# Antibody variants against a DUF6314 domain-containing protein

Target, a DUF6314 domain-containing protein from Alphaproteobacteria: MSVLDRFEGRWALKRDIFDLDSNWTGKLVGEAVFRRVGDWLELNERGTLKFAGLQAMEATRRYLWTSRDGLIDVHFDDERFFHRFDPSLPVAEASHLCEADLYDVRYVFDDADHWRAEWRVVGPRKDYRMVSRHSR

Starting antibody Fv, with heavy and light chains each numbered sequentially: VH: QVQLVQSGAEVKKPGASVKVSCKAFGYTLTKHTTHWVRQAPGQGLEWVGWINRKNGNTNYAQKFQGRVTMTRDTSISTAYMELSRLRSDDTAVYYCAREMTYFGSLDIWGQGTMVTVSS VL: DIQMTQSPSSVSASVGDRVTIACRASESVSNKLNWYQQRPGKAPQLLIYAASNLQSGVPSRFSGSGSGTDFTLTINSLQPEDFATYYCQQDKKNSLTFGGGTKLEIK

This is the structural model for those sequences.
Amino acid sequence: MSVLDRFEGRWALKRDIFDLDSNWTGKLVGEAVFRRVGDWLELNERGTLKFAGLQAMEATRRYLWTSRDGLIDVHFDDERFFHRFDPSLPVAEASHLCEADLYDVRYVFDDADHWRAEWRVVGPRKDYRMVSRHSR
Amino acid sequence: QVQLVQSGAEVKKPGASVKVSCKAFGYTLTKHTTHWVRQAPGQGLEWVGWINRKNGNTNYAQKFQGRVTMTRDTSISTAYMELSRLRSDDTAVYYCAREMTYFGSLDIWGQGTMVTVSS
Amino acid sequence: DIQMTQSPSSVSASVGDRVTIACRASESVSNKLNWYQQRPGKAPQLLIYAASNLQSGVPSRFSGSGSGTDFTLTINSLQPEDFATYYCQQDKKNSLTFGGGTKLEIK
């Protein structure tokens, strides 16, 4: 039994994006599907993304999850390491520095069928928050 | 309506400096990072650098480090690019351009400023 | 720095033709790829952002596709105003880079 097993399957995905400097907001409505592919748990996100003043667009993203010592490692779609978190905590925090951009995340596990990832991204040209809510 | 209006053409001798202005209309300069892009005659687009919308920090392409300075005066909605120790291969049209907040694309461009460097 | 390579460097075509222009990045830029049109003597104009999204006012005969390292701009049924130079540009990194351009000329 892997810590990854609880995530497997299809989740409704709602994402709020918030740029604090410009008061610009965006929303995504879609799904997140976790599927076993070899030694990975593959996460595929897809949905309709809408920012005020822009046309609605299809958004997709792929991540690869694996587990080590009861922790979850999240990798980009090219298998580069992204971040690690402890899924046993009710709130788990992680950080990733990409060049000059700092990505901070809080994973909040409300119950077995409801969890969210709360992001803050700060860099030379970025300062936004994003909340990805998963339910089933 | 949103636009960027640049200062007029300049003719300079090698070794001099040039300062190009870029005035923003229809939006707040502090809500969009400003980029500078140049184009030598008959050549492609070359990114020079940007000045951050909020704090005024800058990032320059490696080849311009030490010769370019980007500034702004938010009270008159104007960005500036100064290029020093000019040489003939700095002859180009210099554009300012506005960055979209989330997407990083350059959605509004100035009309360009021709800078000619000749003896 | 991420190198952006466009091909072909030039293409001759007739009104009504379908043209594709390729852009390759030296490393993944995810969907952080933009396309610009530059008509002779004019400033560049944004056509497509985030690989596939048309900027407001851009005709539907333009489309973009791709992700990661390989991207394509397609123009269906060329019009006289489409004869211009086209540039790709990545914004994945904080230092931006442009492709070398593709000049589209009337045959």

All structures and binding outcomes here are computed predictions, not laboratory measurements.

## 1. What does heavy T101Q + light N94W do?

The predicted effect is strongly negative. In the parent sequence, heavy Thr101 in CDR-H3 rests against target Asp19 and Trp24, while light Asn94 in CDR-L3 touches target Pro124 and hydrogen-bonds to Arg125. The variant has no reliable binding pose. Either the longer polar glutamine or the bulky tryptophan could be responsible.

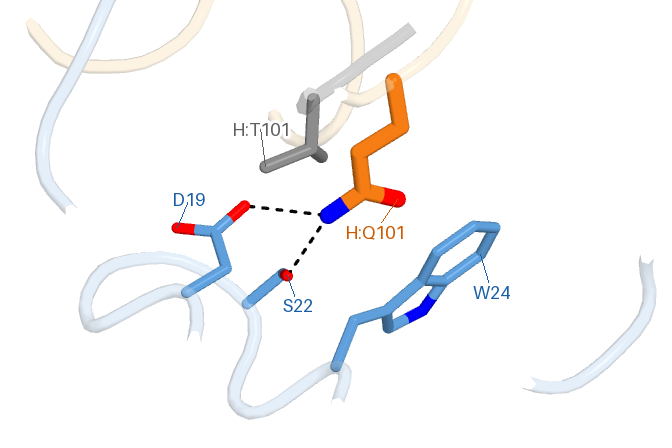
Heavy T101Q near target Asp19, Ser22 and Trp24, with the old side chain gray, the new one orange and target residues blue. Dashes in these pictures mark polar contacts in a single prediction; the text goes by what most predictions agree on, which may be fewer bonds.

## 2. How does heavy H35Y fare?

Its predicted effect is essentially neutral, and the parent sequence stays. Histidine and tyrosine at this CDR-H1 position both only graze target Arg125. Heavy Lys54 gains a contact with target Asp127, without evident benefit.

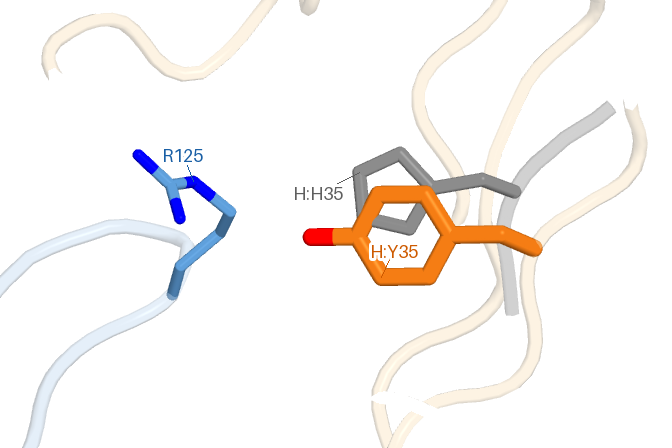
Heavy H35Y beside target Arg125.

## 3. What happens with light L96Y?

This mutation has a large negative predicted effect. Light Leu96 in CDR-L3 hardly reaches target Arg125, so its contacts do not explain why the variant cannot be placed reliably. Tyrosine may crowd the neighboring antibody loops.

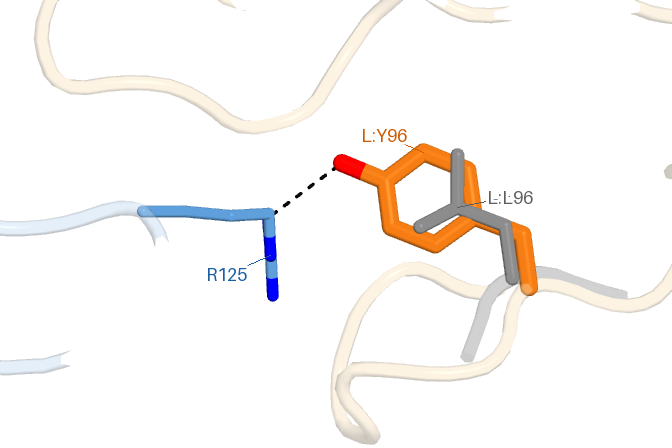
Light L96Y beside target Arg125.

## 4. What comes of heavy Y102F + light N53A?

The pair is strongly negative in predicted effect, leaving the pose uncertain. Heavy Tyr102 in CDR-H3 sits among target Ile17, Trp24, Phe51 and Tyr128, and light Asn53 in CDR-L2 touches target Met57. Both mutations remove polar groups, and this variant cannot separate their effects.

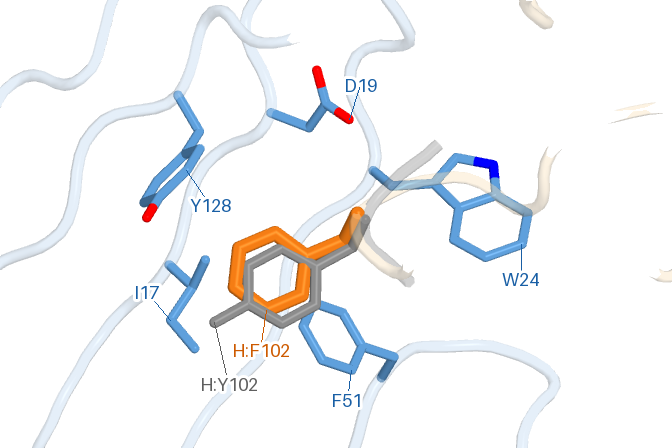
Heavy Y102F among target Ile17, Asp19, Trp24, Phe51 and Tyr128.

## 5. What does heavy Y102F do alone?

The predicted effect is again strongly negative. Phenylalanine keeps the ring that meets the target's hydrophobic patch, yet no dependable pose emerges. The hydroxyl therefore seems important, although the parent's contacts show no hydrogen bond to explain why.

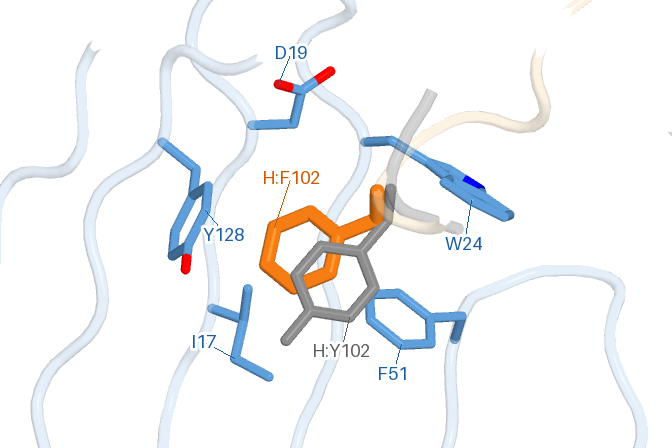
Heavy Y102F with target Ile17, Asp19, Trp24, Phe51 and Tyr128.

## 6. How about heavy Y102E + light K93N?

A large negative effect is predicted, with no clear pose. Glutamate replaces the heavy-chain ring with a charge beside target Ile17, Trp24 and Phe51, probably a poor match. Light Lys93 in CDR-L3 hydrogen-bonds to target Arg125 through its backbone, which asparagine could also do, but its share in the outcome is unknown.

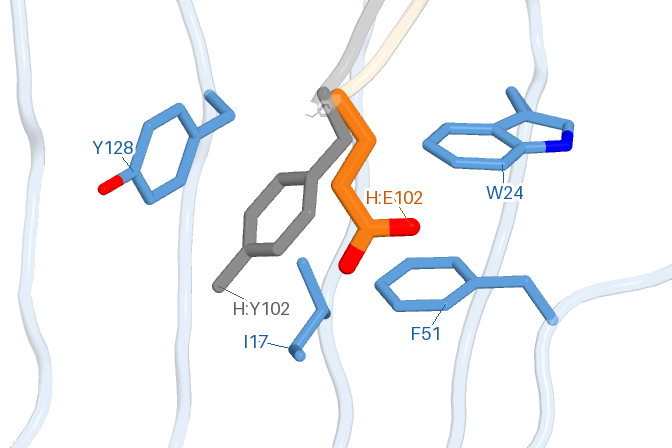
Heavy Y102E, overlaid on the parent's pose, with target Ile17, Trp24, Phe51 and Tyr128.

## 7. What happens with heavy H32F?

The predicted effect is positive, and this variant becomes the parent sequence. Heavy His32 in CDR-H1 has no stable target contact, whereas phenylalanine lies against target Trp24, plausibly because a nonpolar ring suits the indole surface.

The pose also shifts. Heavy Lys31 gains a hydrogen bond to the backbone of target Ser22, heavy Arg53 meets target Asp21, and heavy Thr101 reaches target Phe51. In exchange, heavy Met100, Tyr102 and Phe103 lose contact with target Leu54, Trp24 and Phe51, respectively.

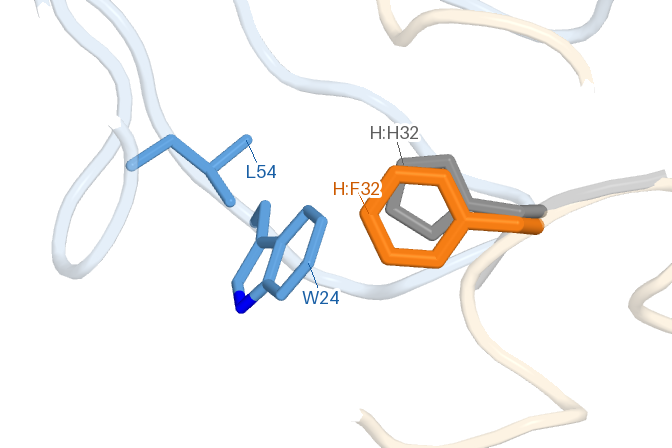
Heavy H32F near target Trp24 and Leu54, with the earlier antibody overlaid on the new pose.

## 8. How does light S30F + K92E fare?

Its predicted effect is negative. Light Ser30 in CDR-L1 hydrogen-bonds to target Arg61 and Asp77, while phenylalanine instead leans on target Phe76 and Arg80. Light Lys92 in CDR-L3 lies near the like charge of target Arg80, but glutamate only brushes target Arg80, Cys98 and Glu99.

Elsewhere, heavy Thr101 gains contact with target Asp19, and heavy Lys31 loses its bond to target Ser22. The lost hydrogen bonds may outweigh the new packing and any charge relief.

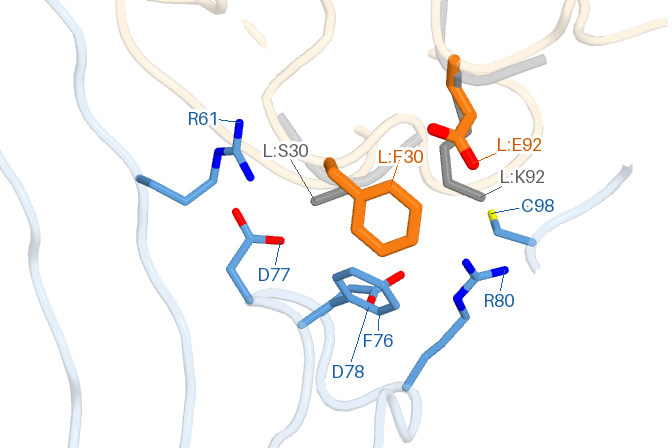
Light S30F + K92E near target Arg61, Phe76, Asp77, Asp78, Arg80 and Cys98.

## 9. What does light S30G + N53T do?

The predicted effect is sharply negative, and the pose becomes unreliable. Glycine removes the light Ser30 hydroxyl that bonds to target Arg61 and Asp77. Light Asn53 hydrogen-bonds to target Thr60 in this parent, and a shorter, branched threonine may not reach. Either loss could matter.

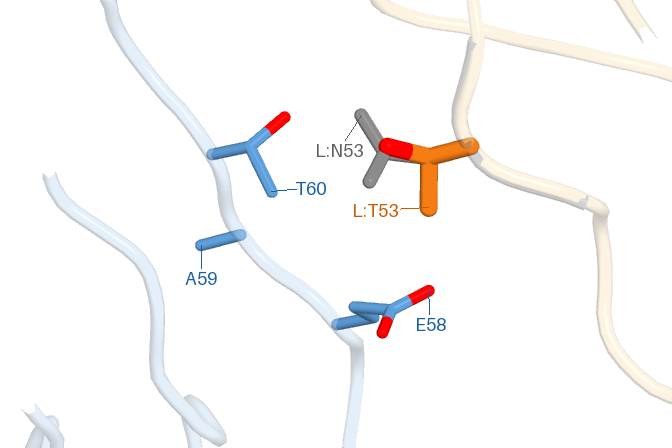
Light N53T, overlaid on the parent's pose, with target Glu58, Ala59 and Thr60.

## 10. What comes of heavy K31N + F32H?

Together they have a strongly negative predicted effect and yield no trustworthy pose. Heavy Lys31 in CDR-H1 bonds to the backbone of target Ser22 and, like heavy Phe32, lies against target Trp24. Both replacements offer less nonpolar surface there. Since the starting antibody holds a pose with heavy His32, that reversion may not be the whole explanation.

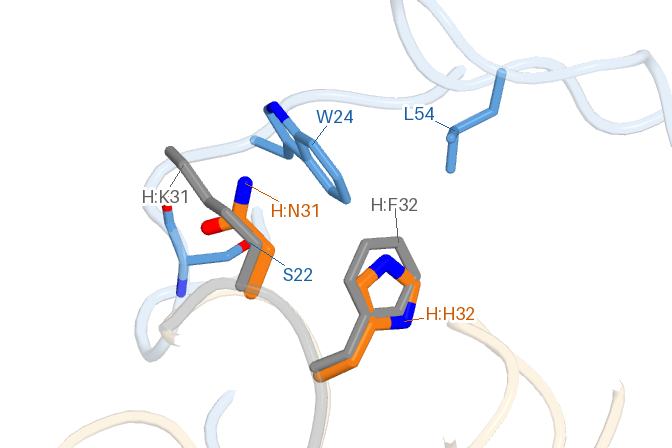
Heavy K31N + F32H, overlaid on the parent's pose, with target Ser22, Trp24 and Leu54.

## 11. How about heavy T101I?

A positive effect is predicted, so the mutation joins heavy H32F in the parent sequence. Isoleucine keeps threonine's contacts with target Trp24 and Phe51 and adds Leu54. It is similarly branched but larger and nonpolar, which probably suits this hydrophobic patch.

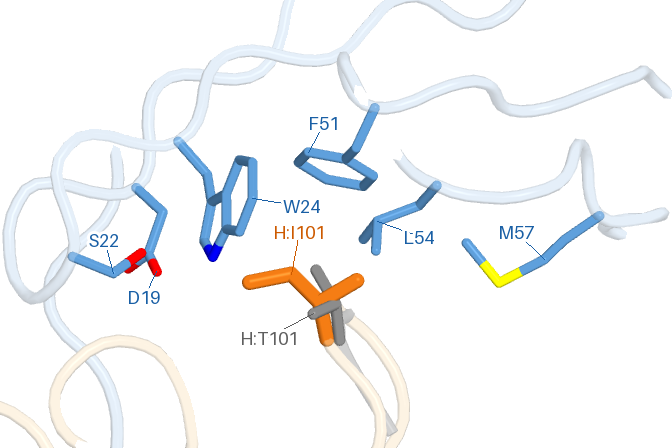
Heavy T101I among target Asp19, Ser22, Trp24, Phe51, Leu54 and Met57.

## 12. What does heavy N52K + K54G do?

The predicted effect is strongly positive, and both CDR-H2 mutations enter the parent sequence. Heavy Lys52 keeps asparagine's hydrogen bond to the backbone of target Pro124, lies along target Asp21 and Arg125, and forms a salt bridge with Asp21. Heavy Lys54 rests on that aspartate before the change, while glycine scarcely meets it.

The backbone of light Asp91 also gains a bond to target Arg125, and heavy Ile101 loses target Leu54. Moving the positive charge probably pairs it better with target Asp21, though neither mutation is tested alone.

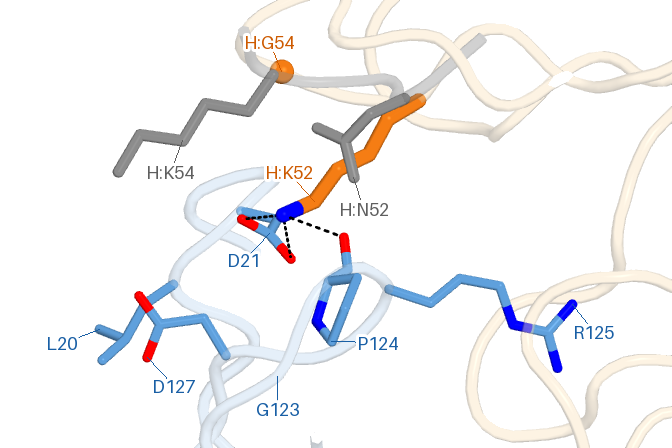
Heavy N52K + K54G near target Asp21, Pro124, Arg125 and Asp127.

## 13. What happens with heavy F32E + E99P?

This pair has a large negative predicted effect, with no settled pose. Heavy Phe32 contacts target Trp24 and Leu54, an unlikely home for glutamate. Proline removes the salt bridge from heavy Glu99 to target Arg125 and may distort CDR-H3. Both could contribute.

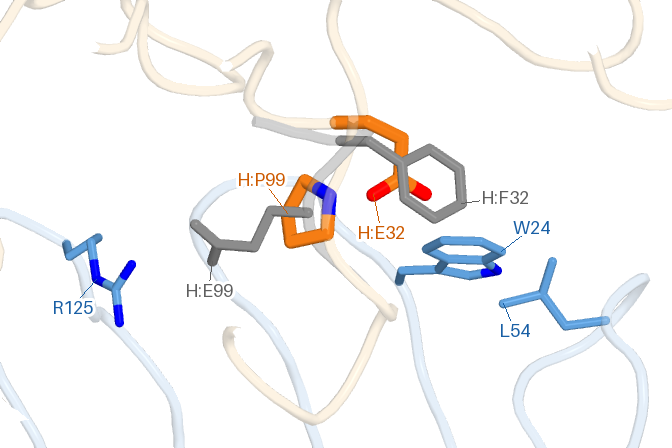
Heavy F32E + E99P, overlaid on the parent's pose, with target Trp24, Leu54 and Arg125.

## 14. How does heavy F103L fare?

The predicted effect is about neutral, and the parent sequence keeps phenylalanine. Heavy Phe103 in CDR-H3 contacts target Met57 and Ala59, while leucine contacts target Leu49 and Met57. Heavy Trp50 also picks up target Pro124. Either hydrophobic side chain appears to serve.

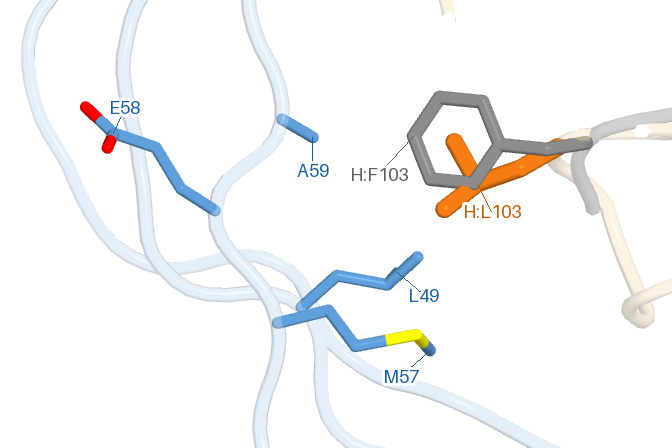
Heavy F103L near target Leu49, Met57, Glu58 and Ala59.

## 15. What comes of heavy M100D + Y102F?

A strongly negative effect is predicted, and the antibody cannot be placed with confidence. Heavy Met100 in CDR-H3 rests on target Met57, where aspartate would bring a charge against a nonpolar neighbor. Heavy Tyr102 now sits among target Ile17, Leu49, Phe51 and Met130 and hydrogen-bonds to Arg15, which phenylalanine's side chain cannot do. Variant 5 suggests that heavy Y102F could suffice, leaving the cost of M100D unknown.

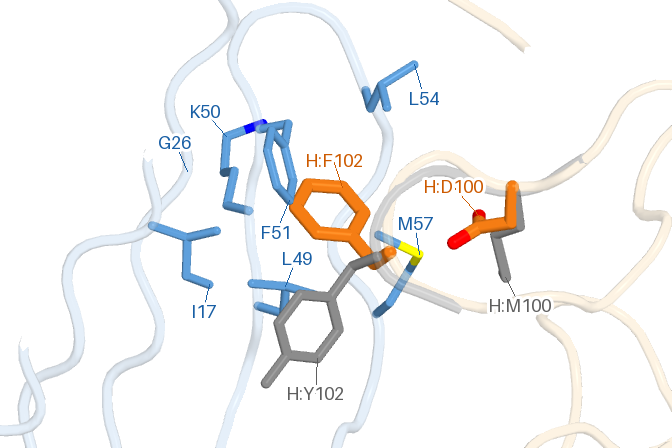
Heavy M100D + Y102F, overlaid on the parent's pose, with target Ile17, Leu49, Phe51, Leu54 and Met57.

## Which design ranks highest?

The best design carries heavy H32F + N52K + K54G + T101I. Relative to the start, the predicted effect is strongly positive, and the interface is modelled with confidence.

Final sequence: VH: QVQLVQSGAEVKKPGASVKVSCKAFGYTLTKFTTHWVRQAPGQGLEWVGWIKRGNGNTNYAQKFQGRVTMTRDTSISTAYMELSRLRSDDTAVYYCAREMIYFGSLDIWGQGTMVTVSS VL: DIQMTQSPSSVSASVGDRVTIACRASESVSNKLNWYQQRPGKAPQLLIYAASNLQSGVPSRFSGSGSGTDFTLTINSLQPEDFATYYCQQDKKNSLTFGGGTKLEIK

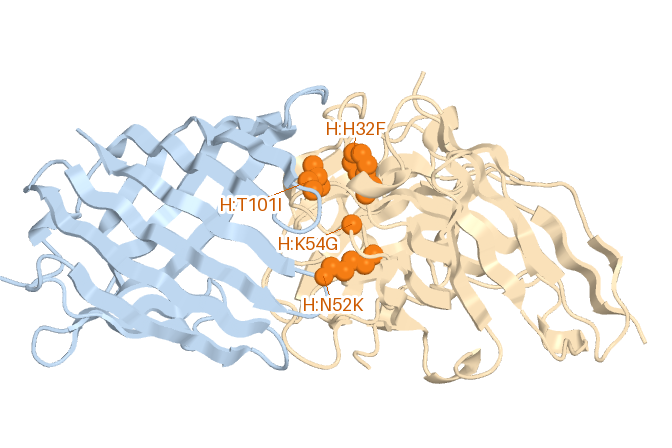
The final complex, with the target pale blue, the antibody pale orange and side chains that differ from the start as orange spheres.

## What does this target want from a binder?

The predictions favor nonpolar cover for target Trp24, Phe51, Leu54 and Met57: phenylalanine at heavy 32, isoleucine at heavy 101, and phenylalanine or leucine at heavy 103, alongside heavy Met100. At heavy 102 they favor tyrosine, hydroxyl included.

Beside that patch, they favor complementary charges. Heavy Lys52, introduced with Gly54, pairs with target Asp21, heavy Arg53 with target Asp19 and Asp21, and heavy Glu99 with target Arg125. Hydrogen bonds complete the interface, from heavy Lys31 to the backbone of target Ser22 and from light Ser30 and Asn53 to target Arg61 and Thr60.

The changes most clearly disfavored are heavy Y102F and light L96Y. Less certainly, because the evidence comes from paired mutations, the predictions discourage acidic residues against the hydrophobic patch, proline at heavy 99, and the removal of light-chain hydrogen bonds.